# Fitting an antibody to the helices of a sigma factor

A leucine stands out on the helical surface of this target, a sigma factor from Eubacteriales, because both chains of the starting antibody Fv converge on it. Nothing here is measured: structures and binding outcomes alike are computational predictions.

Target, possibly a single domain: MNREEEIRLVRKAVRGNPDAYGQLIRQYQEYLYRMAFLQMKNEQDALDLVGSVILKGYQNIKDLKNPEWFKTWICLHRRVPDPLCQNRVRRTVLRRVPHRRHRESLS

Starting Fv: VH: EVQLVESGGGLVQPDGSLRLSCAVSGYSISGKYFWNWIRQAPGKGLEWVASVGQKGVIIYNPSVKGRITISRDDSKNTFYLQMNSLRAEDTAVYYCARSGFLPSKSGFDVWGQGTLVTVSS VL: DIQLTQSPSSLSASVGDRVTITCRASQSVDGFLFSGLNWYQQKPGKAPKLLIYAASNLQSGVPSRFSGSGSGTDFTLTISSLQPEDFATYYCQQNGIFNWTFGQGTKVEIK

Predicted complex (target, then binder):
Amino acid sequence: MNREEEIRLVRKAVRGNPDAYGQLIRQYQEYLYRMAFLQMKNEQDALDLVGSVILKGYQNIKDLKNPEWFKTWICLHRRVPDPLCQNRVRRTVLRRVPHRRHRESLS
Amino acid sequence: EVQLVESGGGLVQPDGSLRLSCAVSGYSISGKYFWNWIRQAPGKGLEWVASVGQKGVIIYNPSVKGRITISRDDSKNTFYLQMNSLRAEDTAVYYCARSGFLPSKSGFDVWGQGTLVTVSS
Amino acid sequence: DIQLTQSPSSLSASVGDRVTITCRASQSVDGFLFSGLNWYQQKPGKAPKLLIYAASNLQSGVPSRFSGSGSGTDFTLTISSLQPEDFATYYCQQNGIFNWTFGQGTKVEIK
Repeated sequence: MNREEEIRLVRKAVRGNPDAYGQLIRQYQEYLYRMAFLQMKNEQDALDLVGSVILKGYQNIKDLKNPEWFKTWICLHRRVPDPLCQNRVRRTVLRRVPHRRHRESLS
Repeated sequence: EVQLVESGGGLVQPDGSLRLSCAVSGYSISGKYFWNWIRQAPGKGLEWVASVGQKGVIIYNPSVKGRITISRDDSKNTFYLQMNSLRAEDTAVYYCARSGFLPSKSGFDVWGQGTLVTVSS
Repeated sequence: DIQLTQSPSSLSASVGDRVTITCRASQSVDGFLFSGLNWYQQKPGKAPKLLIYAASNLQSGVPSRFSGSGSGTDFTLTISSLQPEDFATYYCQQNGIFNWTFGQGTKVEIK
């Protein structure tokens, strides 16, 4: 999927189109699972986390301001509670959404 | 044992409104499953209408968006389908059904008995 | 949208026959997390009943004469030895991500 096609799907998903959202998730599903597994170290826990990410993303996508940020934005929804670490990372990423590196670089 | 029971079907005039209910027993609707409405016009196949999942996620078939609203009431363990501006093509048996999403089973594994909605011509 | 086409639309068979129903998707329904083509049985006046989920998994309480196979765009439901109670219409159904669609159905009549 090229960048222009992805941006078009993101705009449709922001307007509430479930099929467009589904196509975006299908494109990113392996990436999301890989990131979830690196975080959870357990297949079942990773699958549960991906499901949560997909649901939260669907509920929140109407608030995505810049379609170009979809990949980074959707992956933020995989966070697991760690009060000190989670709060610090969450605040930083939310304030600088356009250029926050994908959380894949965090171990 | 999980059971789903539809109610609220009947005869309605064109442009009328109707509210269907699906009472769930044996499992909390606030769990990980999706709760669905699926309809079948007389002599026709099955069509998914709308779903509500955990955290109140709502999904509509685009063919019915704008006229139909799904909702749920966790305290009554019941979910609903509000249908407005009804047309002849909305005549069908309406089933409620449970389905998984992730990582649960993906089929519609529990169904109600169905309730008939007839929109007079 | 993914369209599902079943073949045949109807068939007649004798008790004991092996029956095969196919479902073809307009695009692959395989997916890492959402791979699922399901099969249902519906008898007249009754709700559908799940037989097979995720292409080949037999639902609990379903007789072992039912089996599913296939991947990509081509899927098959097989009844290894048709019984009188298997008179019904059979539907395939795909689990898209937030997009659930059904085949048009296959009516199985017992001779």

That leucine is L55. Target residues have no prefix, while H: and L: mark the antibody's heavy and light chains, each numbered sequentially. Every candidate is built from, and compared with, the best so far, the working design.

## Candidate 1

H:K55D + L:G31L changes a CDR-H2 lysine whose backbone hydrogen-bonds to Q59 and a CDR-L1 glycine that grazes Q29. Predicted binding increases, and both swaps enter the working design.

H:D55 keeps the backbone bond, L:L31 lies against R26 and Q29, and L:F32 reaches I25 and V50. The added packing may outweigh a lost salt bridge between H:K32 and D48, though neither swap is tested alone.

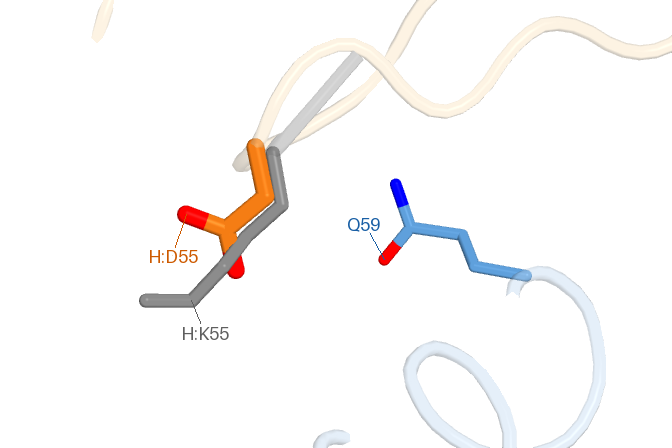
H:K55D beside Q59, with the old side chain gray, the new one orange and the target blue. Each close-up shows one of several predicted models, with close polar atoms joined by dashes; some don't hold up in repeat predictions, and the text doesn't count them.

## Candidate 2

H:V57L + L:L31V + L:F32V alters a CDR-H2 contact with L55 and Q59, the new leucine, and the CDR-L1 ring spanning I25, Q29, V50 and I54. Together they are a large predicted setback.

The pose moves, L:V31 only brushes Q29, and L:V32 meets Q29 and Y33. Valine is probably too short to cover the ring's hydrophobic patch.

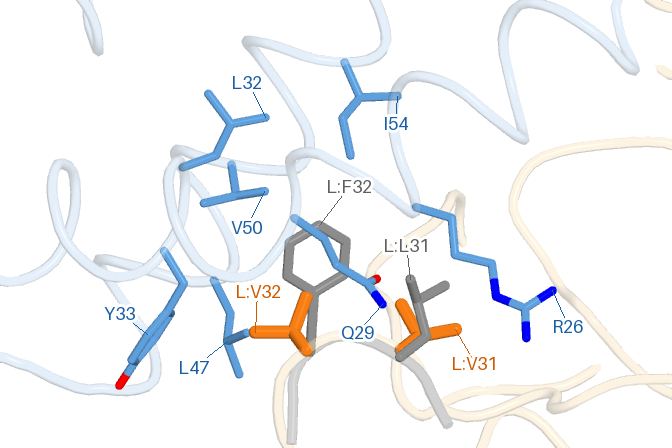
L:F32V + L:L31V with R26, Q29, Y33, V50 and I54.

## Candidate 3

H:P103G + L:N99P replaces a CDR-H3 proline lacking steady contact and a CDR-L3 asparagine skimming D19. Computed affinity goes sharply down.

L:P99 meets P18, but the antibody shifts and H:D55 loses its bond to Q59. Removing one proline and adding another plausibly reshapes both loops.

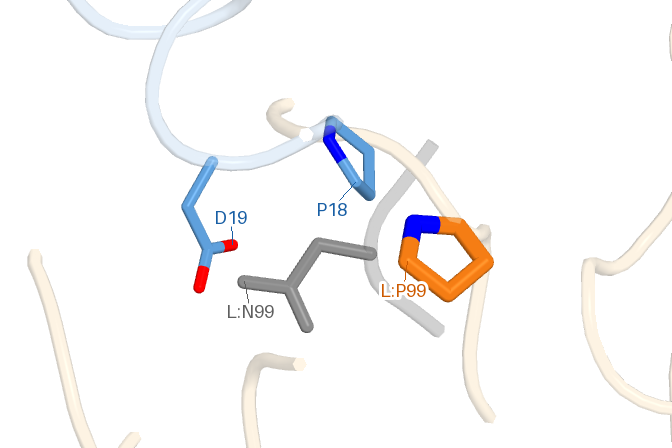
L:N99P near P18 and D19.

## Candidate 4

H:P103G + L:D30K pairs the same proline swap with a charge reversal in CDR-L1, where the aspartate's backbone bonds to R26. Incorporating them is expected to reduce affinity.

L:K30 retains that bond, but L:S28 releases R26 and L:L31 loses its packing. Both candidates carrying H:G103 fare worse, hinting that the proline usefully stiffens its loop.

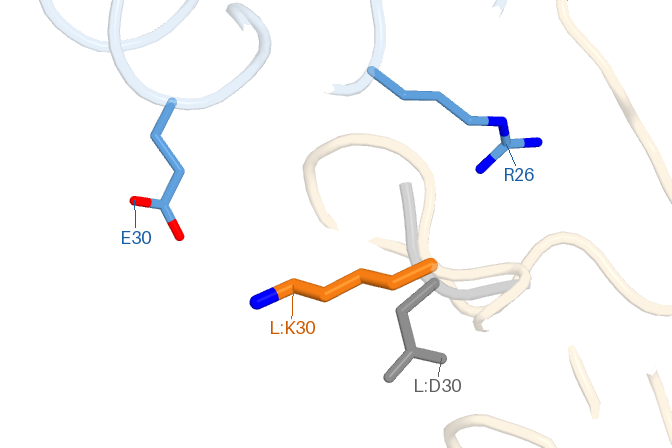
L:D30K beside R26 and E30.

## Candidate 5

H:I59V + L:D30K + L:L33G combines that reversal with trimming a CDR-H2 contact on P18 and removing a CDR-L1 side chain resting on Y33. The modelled interface is better, and all three swaps join the working design.

H:V59 still meets P18, L:K30 holds R26, and H:L102 gains L47, while L:G33 has no steady partner. Glycine may relax the loop, but the contacts do not clearly explain the gain.

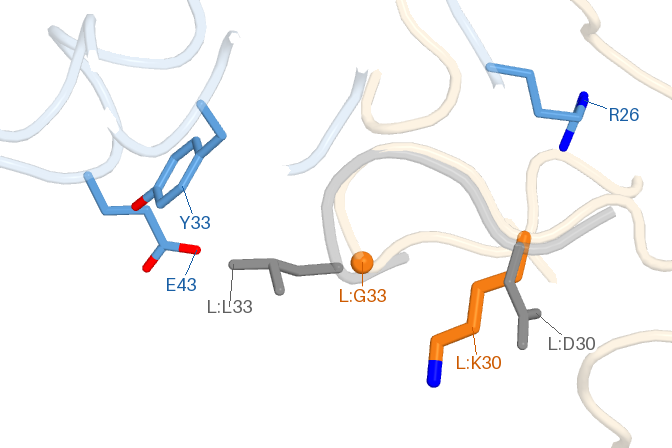
L:D30K + L:L33G with R26, Y33 and E43.

## Candidate 6

H:K105L + L:F98W changes a CDR-H3 lysine grazing Q44 and D48, and the CDR-L3 ring seated among P18, Y21, L55 and Y58. Bearing both, the antibody is predicted to bind less strongly.

Tryptophan keeps the same partners, so the contacts give no clear cause. Its bulk may fit poorly, or the lysine's charge near D48 may be missed.

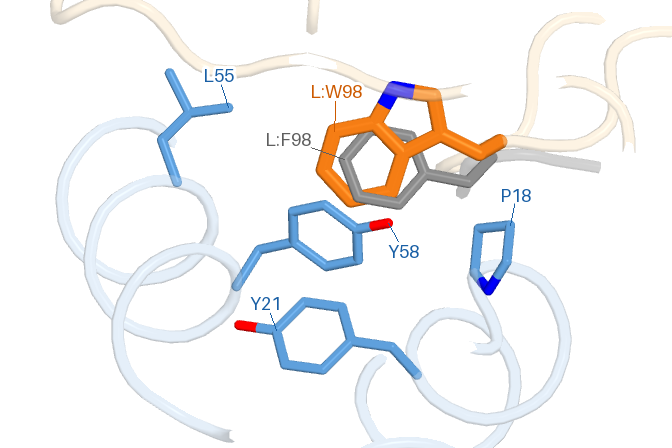
L:F98W among P18, Y21, L55 and Y58.

## Candidate 7

H:D55E + L:L31G + L:L37I lengthens the aspartate bonded to Q59, removes the leucine on R26 and Q29, and alters a CDR-L1 residue without steady contact. Predicted binding decreases greatly.

No reliable pose emerges. Losing the leucine's packing is a reasonable suspect, though the starting antibody docks with glycine there.

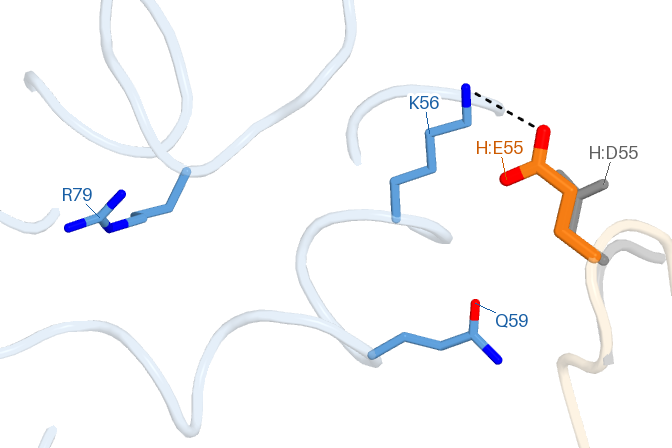
H:D55E with K56, Q59 and R79.

## Candidate 8

H:F101I + L:G96S replaces the CDR-H3 ring lying across G51, I54 and L55, and a CDR-L3 glycine brushing R26. In this antibody, the pair is a predicted setback.

H:I101 retains only L55, and L:S96 remains peripheral. Having no side chain, G51 leaves a shallow hollow that a flat ring probably covers better than branched isoleucine.

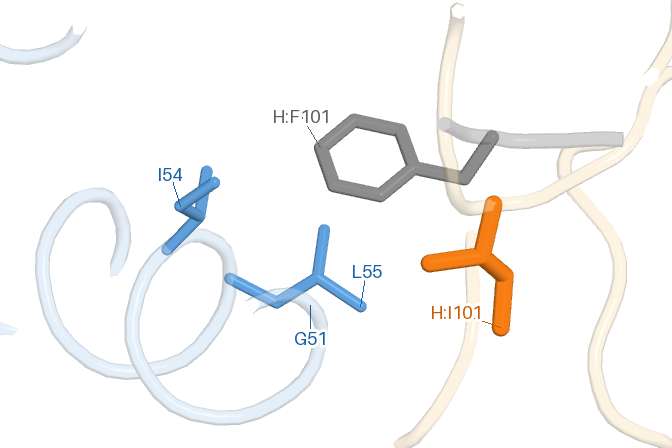
H:F101I against G51, I54 and L55.

## Candidate 9

L:K30Y + L:F98I changes the lysine bonded to R26 and the ring among P18, Y21, L55 and Y58. Computed affinity goes down.

The backbone bond to R26 survives, but L:I98 keeps only P18 and Y58. An underfilled pocket seems the likelier cause.

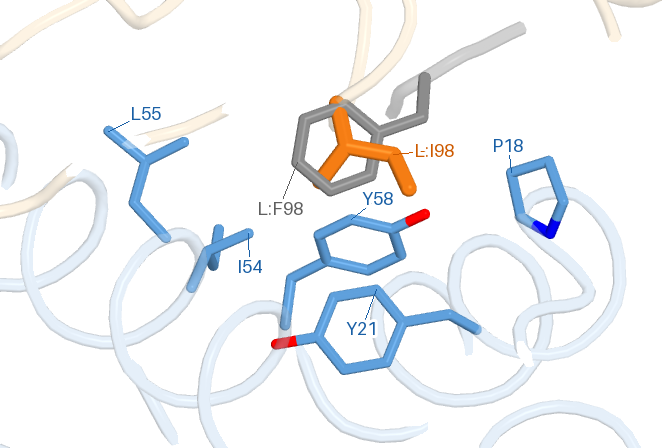
L:F98I with P18, Y21, L55 and Y58.

## Candidate 10

H:G56D + H:Y60D + L:L31G puts acids at CDR-H2 positions skimming Q59 and P18, and strips the leucine from R26 and Q29. Incorporating these is expected to reduce affinity severely.

The antibody cannot be placed with confidence. A second such result with L:L31G strengthens the case for leucine, although added acids near H:D55 could also disturb CDR-H2.

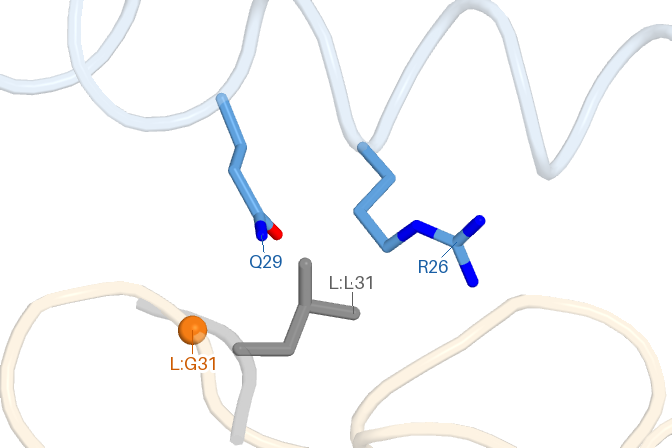
L:L31G beside R26 and Q29.

## Candidate 11

H:Y60L + L:S28I + L:F98Y changes a faint P18 contact, a CDR-L1 serine whose backbone bonds to R26, and the ring between Y21 and L55. The modelled interface is worse than the working design's.

L:Y98 hydrogen-bonds to the L55 backbone but leaves P18 and Y21, L:I28 loses the R26 bond, and H:L60 makes no steady contact. The new bond apparently cannot repay those losses.

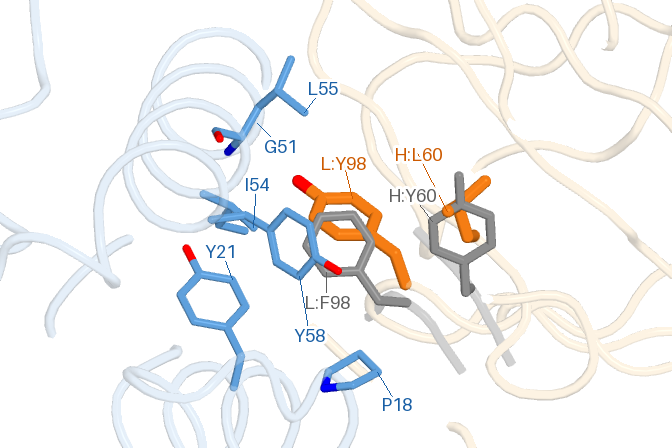
L:F98Y + H:Y60L with P18, Y21, I54, L55 and Y58.

## Candidate 12

H:Q54Y + H:V59I + L:F32Y enlarges the CDR-H2 residues on L55 and P18 and adds a hydroxyl to the ring over I25, V50 and I54. With these swaps, the antibody is predicted to bind far less strongly.

There is no dependable pose to inspect. Crowding at L55 or burial of an unpaired hydroxyl could be responsible.

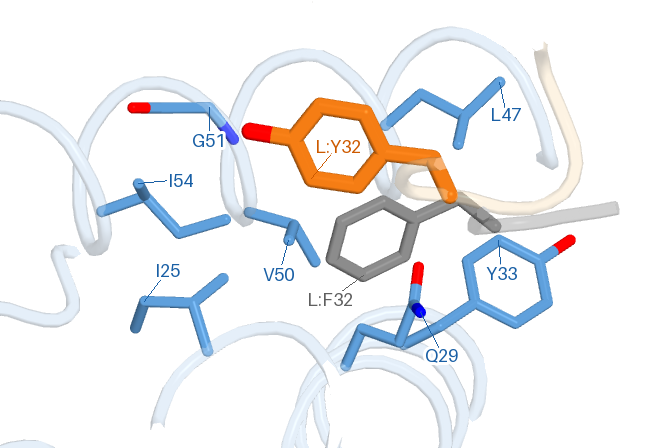
L:F32Y with I25, Q29, V50 and I54.

## Candidate 13

H:F34I + H:G56L + L:F98Y alters a CDR-H1 ring on L55, the glycine near Q59, and the ring in the Y21 pocket. Predicted binding decreases steeply.

In a displaced pose, H:I34 still touches L55, but L:Y98 again leaves P18 and Y21. The repetition suggests that the hydroxyl unseats the ring, and replacing glycine may add loop strain.

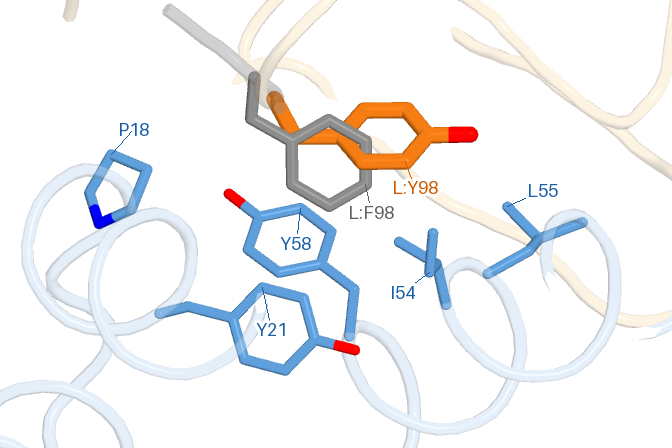
L:F98Y near P18, Y21, L55 and Y58.

## Candidate 14

H:V59I + H:L102Y restores isoleucine against P18 and replaces the CDR-H3 leucine on L47 and G51. Introduced together, they set predicted binding back.

H:I59 adds Y58, but H:Y102 merely grazes G51, and neighbouring H:F101 loses I54. Tyrosine is probably too bulky to settle against this helix.

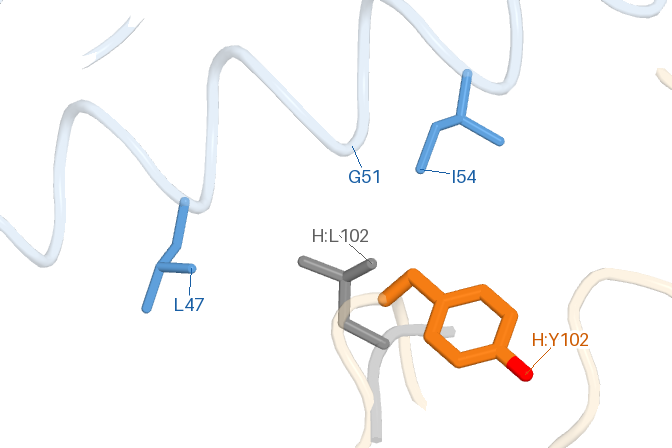
H:L102Y beside L47, G51 and I54.

## Candidate 15

H:G56Q + L:L31Y + L:F98H changes the glycine near Q59, the leucine on R26 and Q29, and the ring in the Y21 pocket. Computed affinity goes far down.

L:Y31 hydrogen-bonds to R26, but L:H98 gives up Y21 and L55, and the pose moves. Histidine may be too small and polar for this pocket.

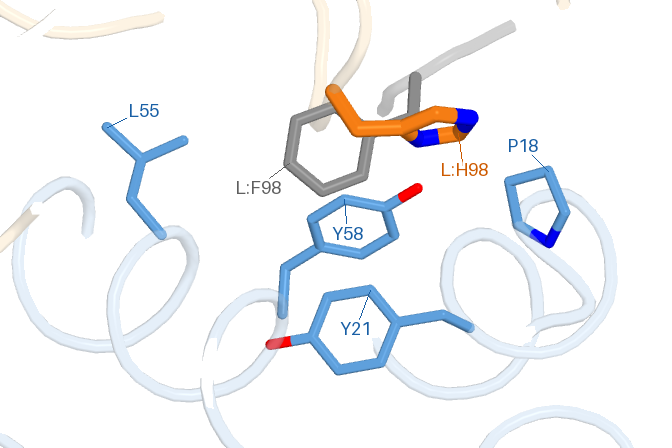
L:F98H among P18, Y21, L55 and Y58.

## Candidate 16

H:D55E + H:Y60E places glutamates at the positions bonding to Q59 and brushing P18. Incorporating them is expected to leave affinity about the same, so the working design stands.

H:E55 keeps the backbone bond and adds a salt bridge to R79, perhaps too exposed to water to contribute much. This also makes H:D55E an unlikely sole culprit in candidate 7.

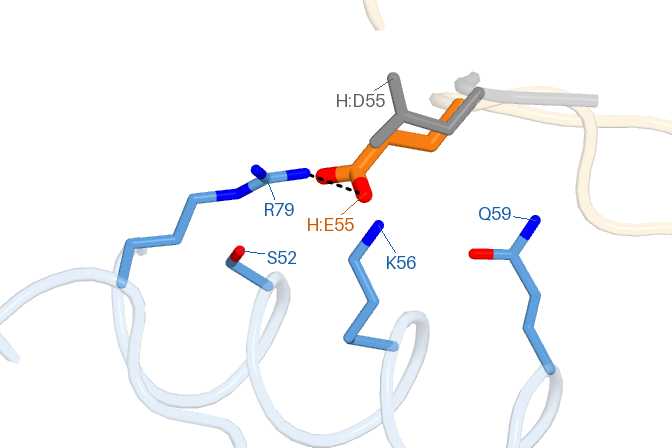
H:D55E with S52, K56, Q59 and R79.

## Candidate 17

H:G56N + L:V29Y changes the glycine skimming Q59 and a CDR-L1 valine grazing R26. The modelled interface falls below the working design's.

L:Y29 rests against R26, but L:K30 loses its bond there and L:F32 leaves I25. The larger side chain seems to displace an already useful loop arrangement.

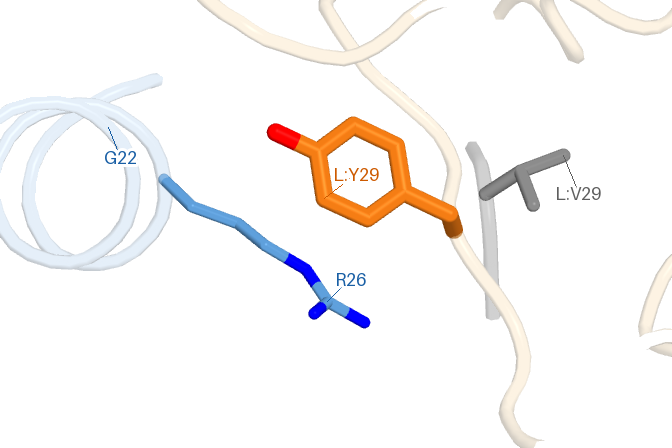
L:V29Y near G22 and R26.

## The resulting design

Candidate 5 is the overall best, carrying H:K55D + H:I59V + L:D30K + L:G31L + L:L33G. It is predicted to bind far better than the starting Fv, with moderate confidence in the modelled interface.

Final Fv: VH: EVQLVESGGGLVQPDGSLRLSCAVSGYSISGKYFWNWIRQAPGKGLEWVASVGQDGVIVYNPSVKGRITISRDDSKNTFYLQMNSLRAEDTAVYYCARSGFLPSKSGFDVWGQGTLVTVSS VL: DIQLTQSPSSLSASVGDRVTITCRASQSVKLFGFSGLNWYQQKPGKAPKLLIYAASNLQSGVPSRFSGSGSGTDFTLTISSLQPEDFATYYCQQNGIFNWTFGQGTKVEIK

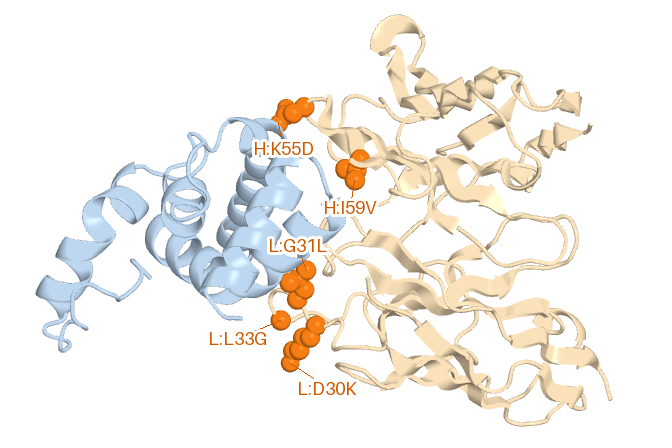
The final complex, with the target pale blue, the antibody pale orange and side chains differing from the start as orange spheres.

## What this target wants

The predictions favor closely fitted hydrophobic side chains. Phenylalanines carry the core: L:F32 over I25, V50 and I54, L:F98 among P18, Y21, L55 and Y58, and H:F101 across G51, I54 and L55. Leucine appears to suit the flanks, with L:L31 on R26 and Q29 and H:L102 on L47 and G51, while H:F34, H:Q54 and H:V57 surround L55.

At the rim, H:D55 and L:K30 hold Q59 and R26 through their backbones, which probably explains why those bonds survive different side chains. An extra hydrogen bond or salt bridge brings no assured gain.

The predictions argue against resizing the core rings, making them more polar, or shortening L:L31. They also favor keeping H:G56 and H:P103, which may shape their loops. Because every candidate combines swaps, each of these preferences remains an inference.